Side-chain edits in an antibody Fv directed at a DUF6916 domain

The site on this DUF6916 domain-containing protein from Pseudomonadota poses a mixed chemical problem. Its strands expose acidic and basic side chains near a stretch of nonpolar ones, so an antibody Fv must accommodate both kinds of surface at once. All structures are computed, and each effect on binding is a prediction from how the modelled interface was rated, not a measurement.

Target sequence: MSLPDKELFEAHIDDVFEIDFDGQNKSQCHIKEINTSTAPMVKQNSKQFSVVFLTAGPQVYEQGVYAVSHAKLGVFELFLVPVFGDEKEVHYEAVFT

Starting Fv: VH: QVQLQQSGAELVKPGASVKLSCKASGYINHHLNFYWVKQRPGQGLEWIGEIRFGDGETNFNEKFKSKATLTVDKSSSTAYMQLSSLTSEDSAVYYCTRNSFFQYWGQGTLVTVSA VL: DIQMTQSPASLSVSVGETVTITCRASENILIFLAWYQQKQGKSPQLLVYAAAFLKDGVPSRFSGSGSGTQYSLKINSLQSEDFGSYYCQHKYKSYLTFGGGTKLEIK

A model of the two together, with the target as the first chain:
């Protein structure tokens, strides 16, 4: 199964996604950011980008590969790194190359 | 490409107020935050606060709660910071940044408070 | 507020040396720590996030480590372009406090 490209995530930027962190209950999440490289050499049509997902806190899950699902986009596995957390929300980054 | 364009340098008198702007290019998600950072000459970085673009929710460094007011204008994709009751302690470069990693920085706005 | 104590405040070193800069947080910040480099007259640039992840495009001679309250940035085989100021910042809870900075100068 191929991963969504940046444009597909952008088309669904306001949608709810789910992350399966523990194999039992899925966590709802939203797209907080879609980022592209700031490097001067990046081509206009570069595929490298990242997505930051926002989940409810306060639980912070360790970095790892997790199943992420969307009603229309299906299920895909992403390596997620926690990058911010507080009592209300935690943010995870996935990098696409 | 995301760019943050900040307003130009300000020379202001003590006691006045100033309103700085930070215009973002590209798509702005309603969950995205803008962040503001102060740097006095020869000094380190101080986080001032943040504002969420979609609903205007703010969080402030307590030191700056009474000094800074943050707003957004969704139609122009612009964040604003107003600094009030200026003193010489407010003379600094002010940066805006965007995203959870502070990856995209504006060029900075120099504010000089002088009698 | 979570306070960040960064050390040393300054270093005078030669090209080719290895440098370690440390940050201590006043309470556990898990791994939510970033490192920035700032050249004179320029905006800061992200080097490391989540304690140990290198931002894309950052040379591999930079590395971050740490957890809990203790974090380090290491620069192996220092290059002339590495001189400038370095800051840590926590990204845990509301107040995203910076460390006091480390000025890295040519000896």
């Amino acid at each position: 199964m191929s991963l969504p490209d940046k444009e597909l995530f952008e088309a669904h930027i306001d949608d709810v996604f789910e992350i399966d962190f523990d194999g039992q209950n899925k966590s709802q999440c939203h797209i907080k950011e879609i980022n592209t490289s700031t490097a001067p050499m990046v081509k206009q049509n570069s595929k490298q980008f990242s997505v930051v997902f926002l989940t409810a806190g306060p639980q912070v899950y360790e970095q790892g590969v997790y199943a992420v699902s969307h009603a229309k986009l299906g299920v895909f596995e992403l390596f997620l790194v926690p990058v911010f957390g507080d009592e209300k929300e935690v943010h995870y980054e996935a990098v696409f190359t | 490409q995301v760019q943050l364009q900040q307003s130009g340098a300000e020379l202001v008198k003590p006691g006045a107020s100033v309103k700085l702007s930070c215009k973002a290019s590209g798509y702005i998600n309603h969950h995205l935050n803008f962040y503001w950072v102060k740097q006095r000459p020869g000094q380190g970085l101080e986080w001032i606060g943040e504002i969420r673009f979609g609903d205007g929710e703010t969080n402030f460094n307590e030191k700056f709660k009474s000094k800074a007011t943050l707003t957004v204008d969704k139609s122009s994709s612009t964040a604003y910071m107003q600094l009030s009751s200026l003193t010489s302690e407010d003379s600094a470069v002010y940066y805006c940044t965007r995203n959870s990693f502070f990856q995209y920085w504006g060029q900075g706005t120099l504010v000089t408070v002088s009698a | 507020d979570i306070q960040m104590t960064q050390s040393p405040a300054s270093l005078s070193v030669s090209v080719g040396e290895t440098v370690t800069i440390t940050c201590r947080a006043s309470e556990n910040i898990l791994i939510f720590l970033a490192w920035y480099q700032q050249k004179q007259g320029k905006s800061p640039q992200l080097l490391v996030y989540a304690a140990a992840f290198l931002k894309d495009g950052v040379p591999s001679r930079f590395s971050g480590s740490g957890s809990g309250t203790q974090y380090s940035l290491k620069i192996n085989s220092l290059q002339s372009e590495d001189f400038g100021s370095y800051y840590c910042q926590h990204k845990y809870k509301s107040y995203l406090t910076f460390g006091g900075g480390t000025k890295l100068e040519i000896k």

Residues are numbered sequentially along each chain. Each trial edits the reference, meaning the best design so far, initially the starting Fv.

In trial 1, heavy-chain N29F with light-chain K93R is predicted to reduce affinity sharply compared with the reference. Heavy-chain Asn29, in CDR-H1, rests on target Ile13 and hydrogen-bonds to the Ile31 backbone, while light-chain Lys93, in CDR-L3, pairs its backbone with target Gly85. Phenylalanine adds bulk and cannot make a side-chain hydrogen bond, but the variant cannot be placed reliably, and neither edit can be singled out.

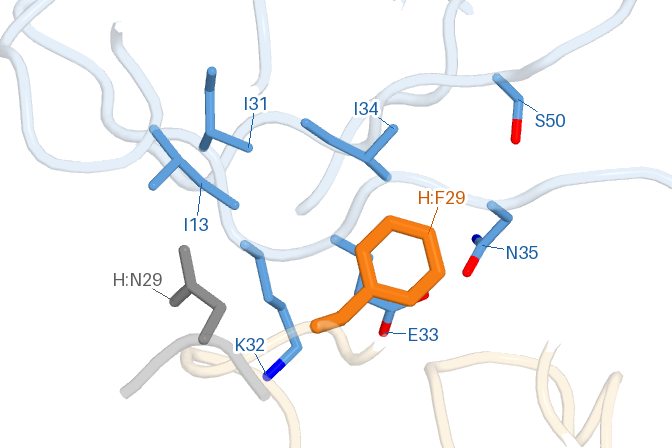
Heavy-chain N29F near target Ile13 and Ile31, with the variant laid onto the earlier pose, the old side chain gray, the new one orange and target residues blue. These views use one predicted model apiece and draw its polar contacts as dashes; the text follows the consensus of the predictions, so the two can differ.

Relative to the reference, light-chain F53P weakens the predicted association in trial 2. Phe53, in CDR-L2, lies against target Gln63, Phe79 and Val81, whereas proline keeps no consistent contact. Its small ring probably cannot reach this patch, and it may also constrain the loop.

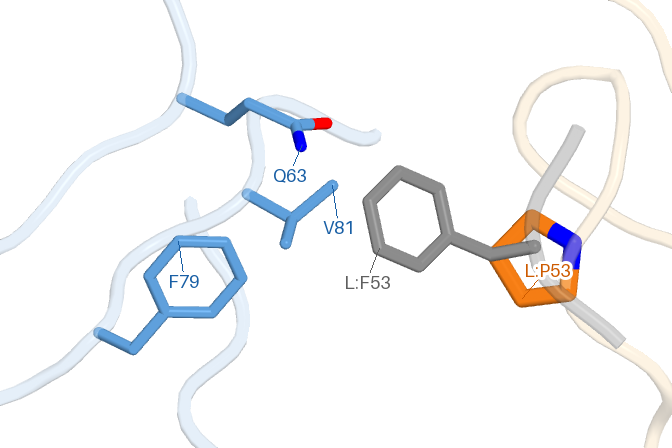
Light-chain F53P beside target Gln63, Phe79 and Val81.

With heavy-chain N99L in trial 3, predicted binding falls steeply. Asn99, in CDR-H3, sits against target Glu33, and the leucine variant has no dependable pose. A nonpolar side chain may be poorly suited to lying beside this carboxylate.

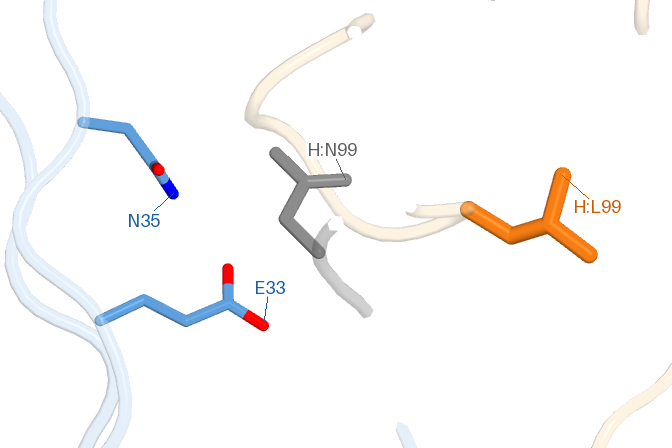
Heavy-chain N99L near target Glu33 and Asn35, with the variant laid onto the earlier pose.

Trial 4 combines heavy-chain N29S and N99L, which are predicted to lower affinity greatly. The asparagines meet target Ile13, Ile31 and Glu33 in the reference, but the variant's placement is again uncertain. Because N99L alone gives a similar result, the trial says little about serine at position 29.

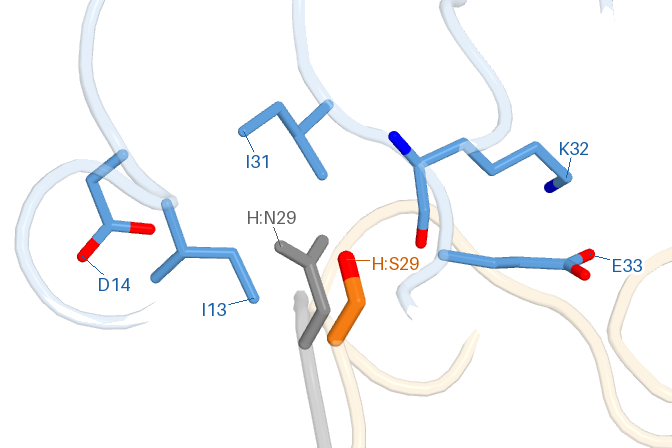
Heavy-chain N29S near target Ile13, Ile31 and Lys32, with the variant laid onto the earlier pose.

In trial 5, light-chain K91L strengthens the modelled association and is carried forward. Both lysine and leucine at this CDR-L3 position only graze target Val83, Phe84 and Gly85, although heavy-chain Ser100 gains contact with target His91. The contacts explain little, but removing a charge from beside a nonpolar patch plausibly helps.

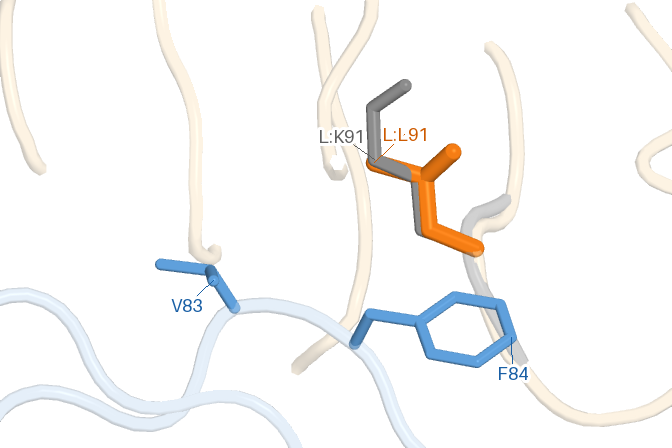
Light-chain K91L beside target Val83 and Phe84.

Predicted binding goes down with light-chain F32A in trial 6. Phe32, in CDR-L1, covers target Val60 and the stretch from Pro82 to Gly85. With alanine the Fv adopts a different pose, in which this residue meets target Phe79, suggesting that the ring helps fix the binder's position.

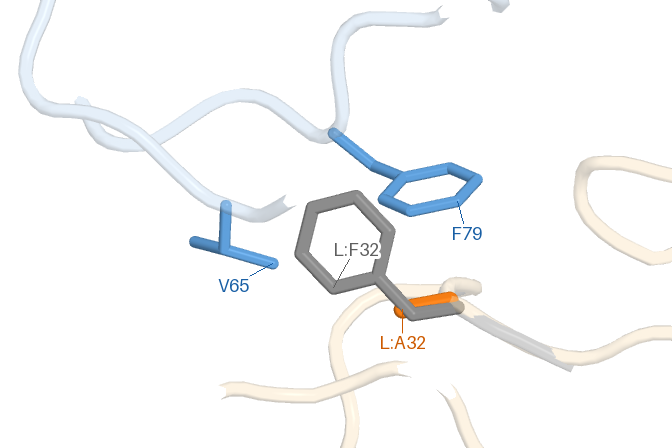
Light-chain F32A near target Val65 and Phe79, with the old binder laid onto the new pose.

Heavy-chain H30S with N33D, in trial 7, is predicted to enhance affinity, and the pair enters the reference. In CDR-H1, His30 only brushes target Asp14, and serine has no lasting contact. Asp33 forms a salt bridge with target Lys32, which Asn33 scarcely reaches. Heavy-chain Leu32 loses its packing on target Glu33, as does light-chain Asp56 on target Gln48. The charge pair is an appealing explanation, but the edits are not separated here.

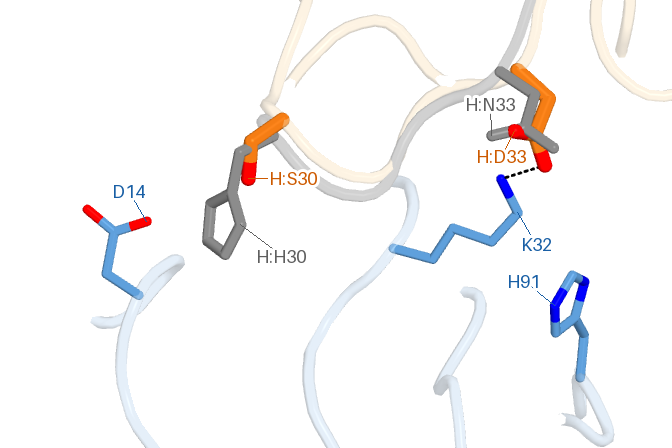
Heavy-chain N33D and H30S near target Asp14, Lys32 and His91.

In trial 8, heavy-chain N99D leaves the predicted association essentially unaltered and is not adopted. Aspartate still lies against target Glu33, but a like-charge approach replaces the hydrogen bond that Asn99 makes in the current reference. Set beside the leucine result, this suggests that a small polar side chain matters more here than that bond.

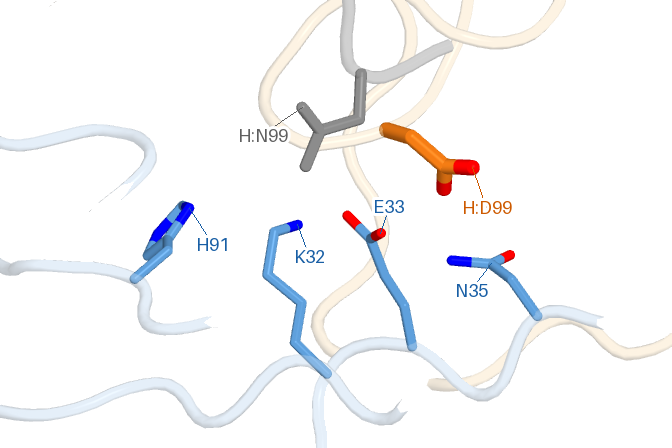
Heavy-chain N99D near target Lys32, Glu33, Asn35 and His91.

With light-chain Y49F and D56N in trial 9, modelled binding drops heavily. Framework Tyr49 touches target Val83 and hydrogen-bonds to Glu93, while phenylalanine retains only Val83. The CDR-L2 residue at position 56 switches its hydrogen bond from target Ser37 to Gln48. Heavy-chain contacts also shift, and a new salt bridge from Arg98 to target Glu33 does not compensate. The missing hydroxyl may be costly, though its effect is not isolated.

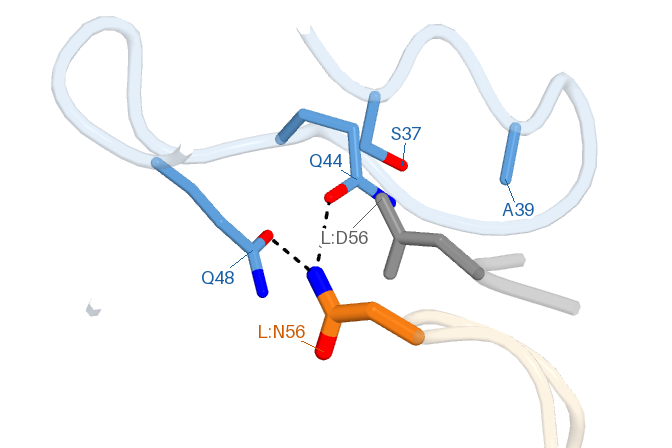
Light-chain D56N near target Ser37 and Gln48.

Light-chain F53Y with D56S, in trial 10, is predicted to preserve affinity, and the reference stays. Tyr53 keeps the ring against target Val81 and hydrogen-bonds to Gln63, which phenylalanine simply touches. Ser56 retains the hydrogen bond to target Ser37, so a charge at position 56 appears dispensable in this combination.

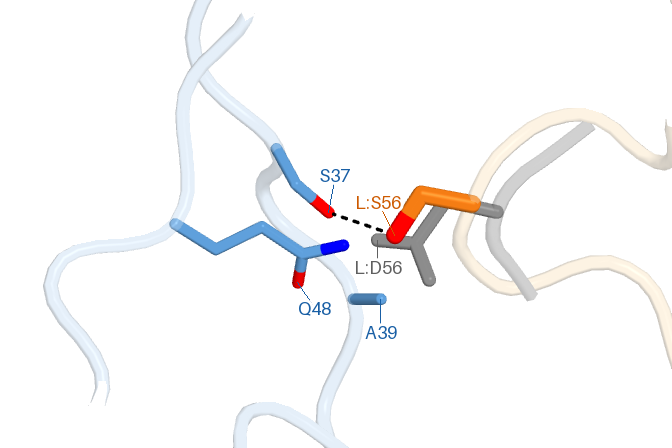
Light-chain D56S near target Ser37, Ala39 and Gln48.

In trial 11, heavy-chain N29S with L32S strengthens the predicted association, giving a new reference. Ser29 keeps the hydrogen bond to the target Ile31 backbone, gives up that to the Lys32 backbone, and nestles against Ile13 and Lys32. Ser32 hydrogen-bonds to target Glu33, where leucine merely skims Lys32. Nearby, heavy-chain Ser30 gains hydrogen bonds to target Asp14, Tyr27 moves from target Ile13 to Glu10, and His31 loses packing on target Lys32 and Leu54. Smaller polar residues seem to let CDR-H1 settle differently, with the credit belonging to the pair.

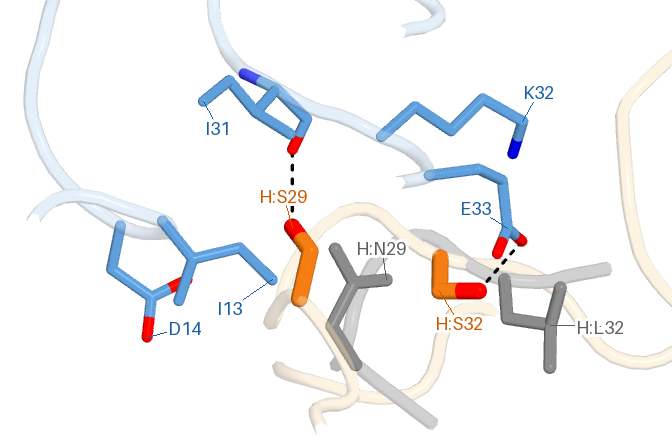
Heavy-chain N29S and L32S beside target Ile13, Asp14, Ile31, Lys32 and Glu33.

Predicted binding stays put with light-chain A50V in trial 12, and the edit is not kept. In CDR-L2, valine fits against target Val81 and Val83, which alanine hardly reaches. However, light-chain Leu30 loses target Val60 and light-chain Phe32 loses Gly85, so gains and losses may cancel.

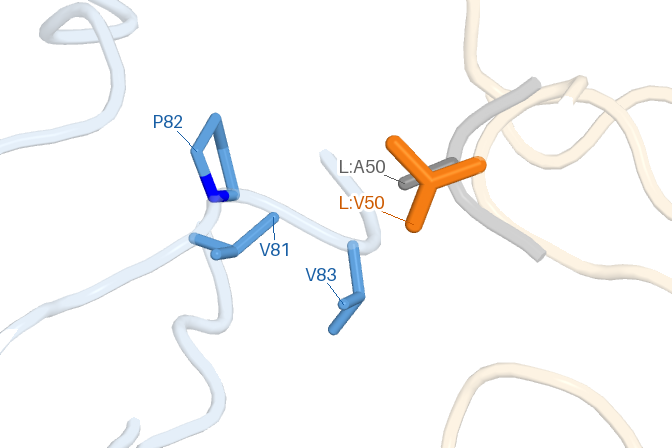
Light-chain A50V beside target Val81, Pro82 and Val83.

In trial 13, light-chain L91Y is predicted to reduce affinity. Tyrosine contacts target Val83 and Phe84 and hydrogen-bonds to the Val83 backbone, but the backbone bond that Leu91 now makes with target Gly85 disappears. Light-chain Leu96 also loses target Phe84, and heavy-chain Phe101 loses Glu93. The ring probably displaces its neighbours, despite adding contacts of its own.

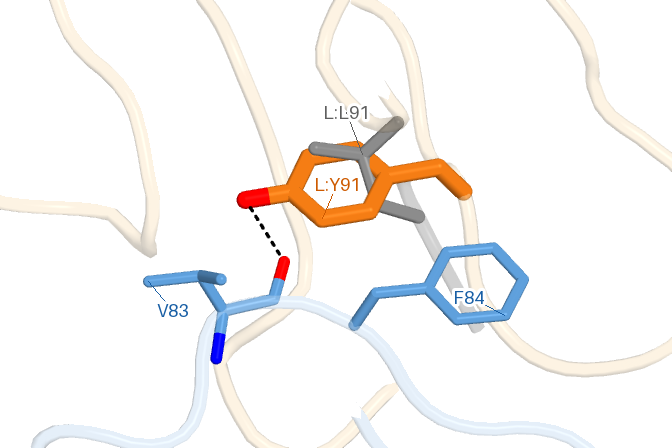
Light-chain L91Y beside target Val83 and Phe84.

Relative to the reference, heavy-chain S32L with F101R weakens the modelled association in trial 14. Leu32 touches target Glu33 without serine's hydrogen bond. In CDR-H3, Arg101 forms a salt bridge with target Glu93 but abandons phenylalanine's contact with Val83. Light-chain Tyr49 loses its hold on Glu93, perhaps through competition with the arginine, and heavy-chain Tyr104 loses its bond to target Asn35. Either edit could contribute.

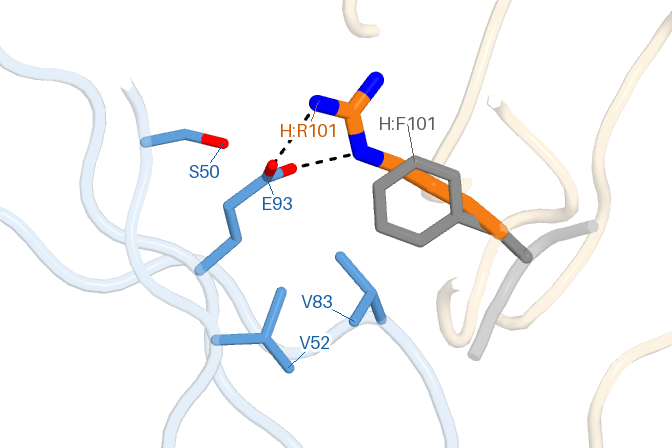
Heavy-chain F101R near target Val52, Val83 and Glu93.

With light-chain L96F in trial 15, predicted binding declines. Both side chains at this CDR-L3 position rest on target Phe84, so the contacts do not account for the loss. The larger ring may simply fit less comfortably.

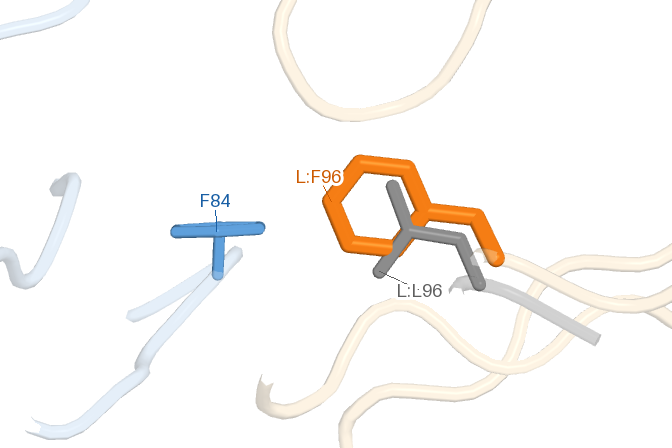
Light-chain L96F beside target Phe84.

Heavy-chain S30H, in trial 16, is expected to preserve affinity and is not adopted. Histidine keeps the backbone hydrogen bond to target Asp14 and replaces serine's side-chain bond with packing. This tolerance hints that N33D supplies the gain in trial 7, although the loop has since changed.

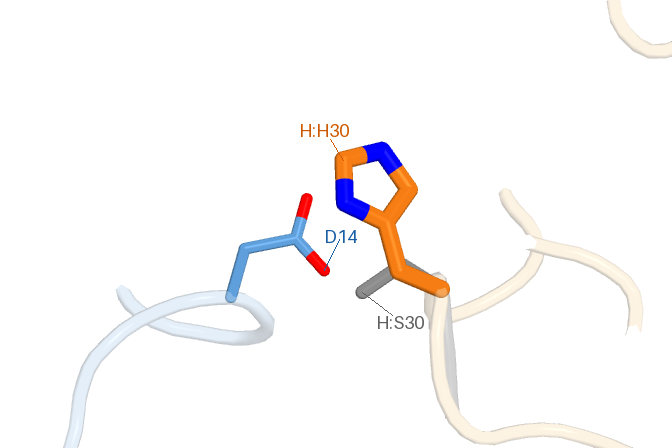
Heavy-chain S30H beside target Asp14.

In trial 17, heavy-chain S30T with D33Y greatly weakens the predicted association. Thr30 does not maintain serine's bonds to target Asp14. Tyr33 only grazes target Lys32 and Glu89, removing both the salt bridge to the former and a like-charge approach to the latter. Heavy-chain His31 also loses its backbone bond to target Lys32. The lost charge pair is a likely contributor, though threonine may share responsibility.

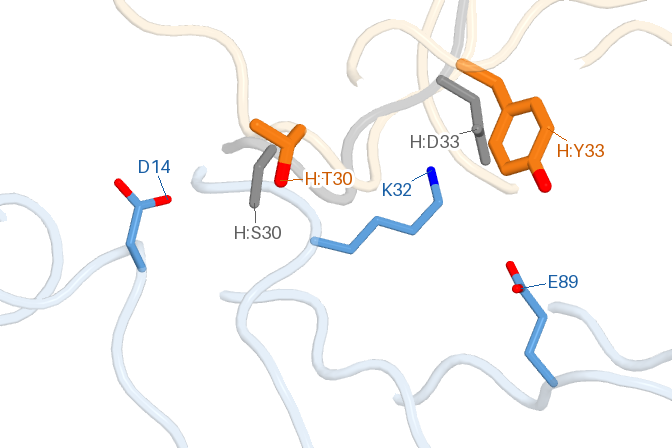
Heavy-chain D33Y and S30T near target Asp14, Lys32 and Glu89.

The best design overall is that of trial 11, carrying heavy-chain N29S, H30S, L32S and N33D with light-chain K91L. It has a confidently modelled interface and is predicted to bind far better than the starting Fv.

Final Fv: VH: QVQLQQSGAELVKPGASVKLSCKASGYISSHSDFYWVKQRPGQGLEWIGEIRFGDGETNFNEKFKSKATLTVDKSSSTAYMQLSSLTSEDSAVYYCTRNSFFQYWGQGTLVTVSA VL: DIQMTQSPASLSVSVGETVTITCRASENILIFLAWYQQKQGKSPQLLVYAAAFLKDGVPSRFSGSGSGTQYSLKINSLQSEDFGSYYCQHLYKSYLTFGGGTKLEIK

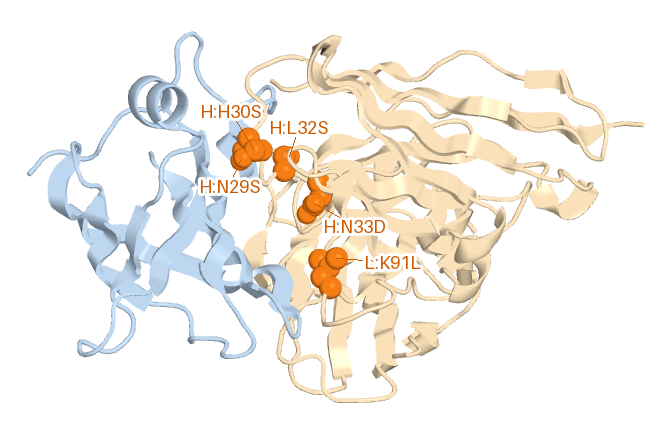
The whole final complex, with the target pale blue, the binder pale orange and side chains that differ from the start as orange spheres.

Along target Asp14 and Ile31 to Glu33, the predictions favor small polar partners: serines at heavy-chain 29 and 32, an aspartate at heavy-chain 33 facing target Lys32, and asparagine or aspartate at heavy-chain 99. Heavy-chain 30 accepts serine or histidine. Over target Val81 to Gly85, they favor phenylalanine at light-chain 32, an aromatic ring at light-chain 53, and leucine at light-chain 91 and 96. Light-chain Tyr49 and heavy-chain Phe101, which span target Val83 and Glu93, appear worth keeping, although they are only changed alongside other edits. The predictions disfavor leucine at heavy-chain 99, removal of the aromatic ring at light-chain 32 or 53, and aromatic bulk at light-chain 91 or 96, and they give no advantage to new contacts that displace existing ones.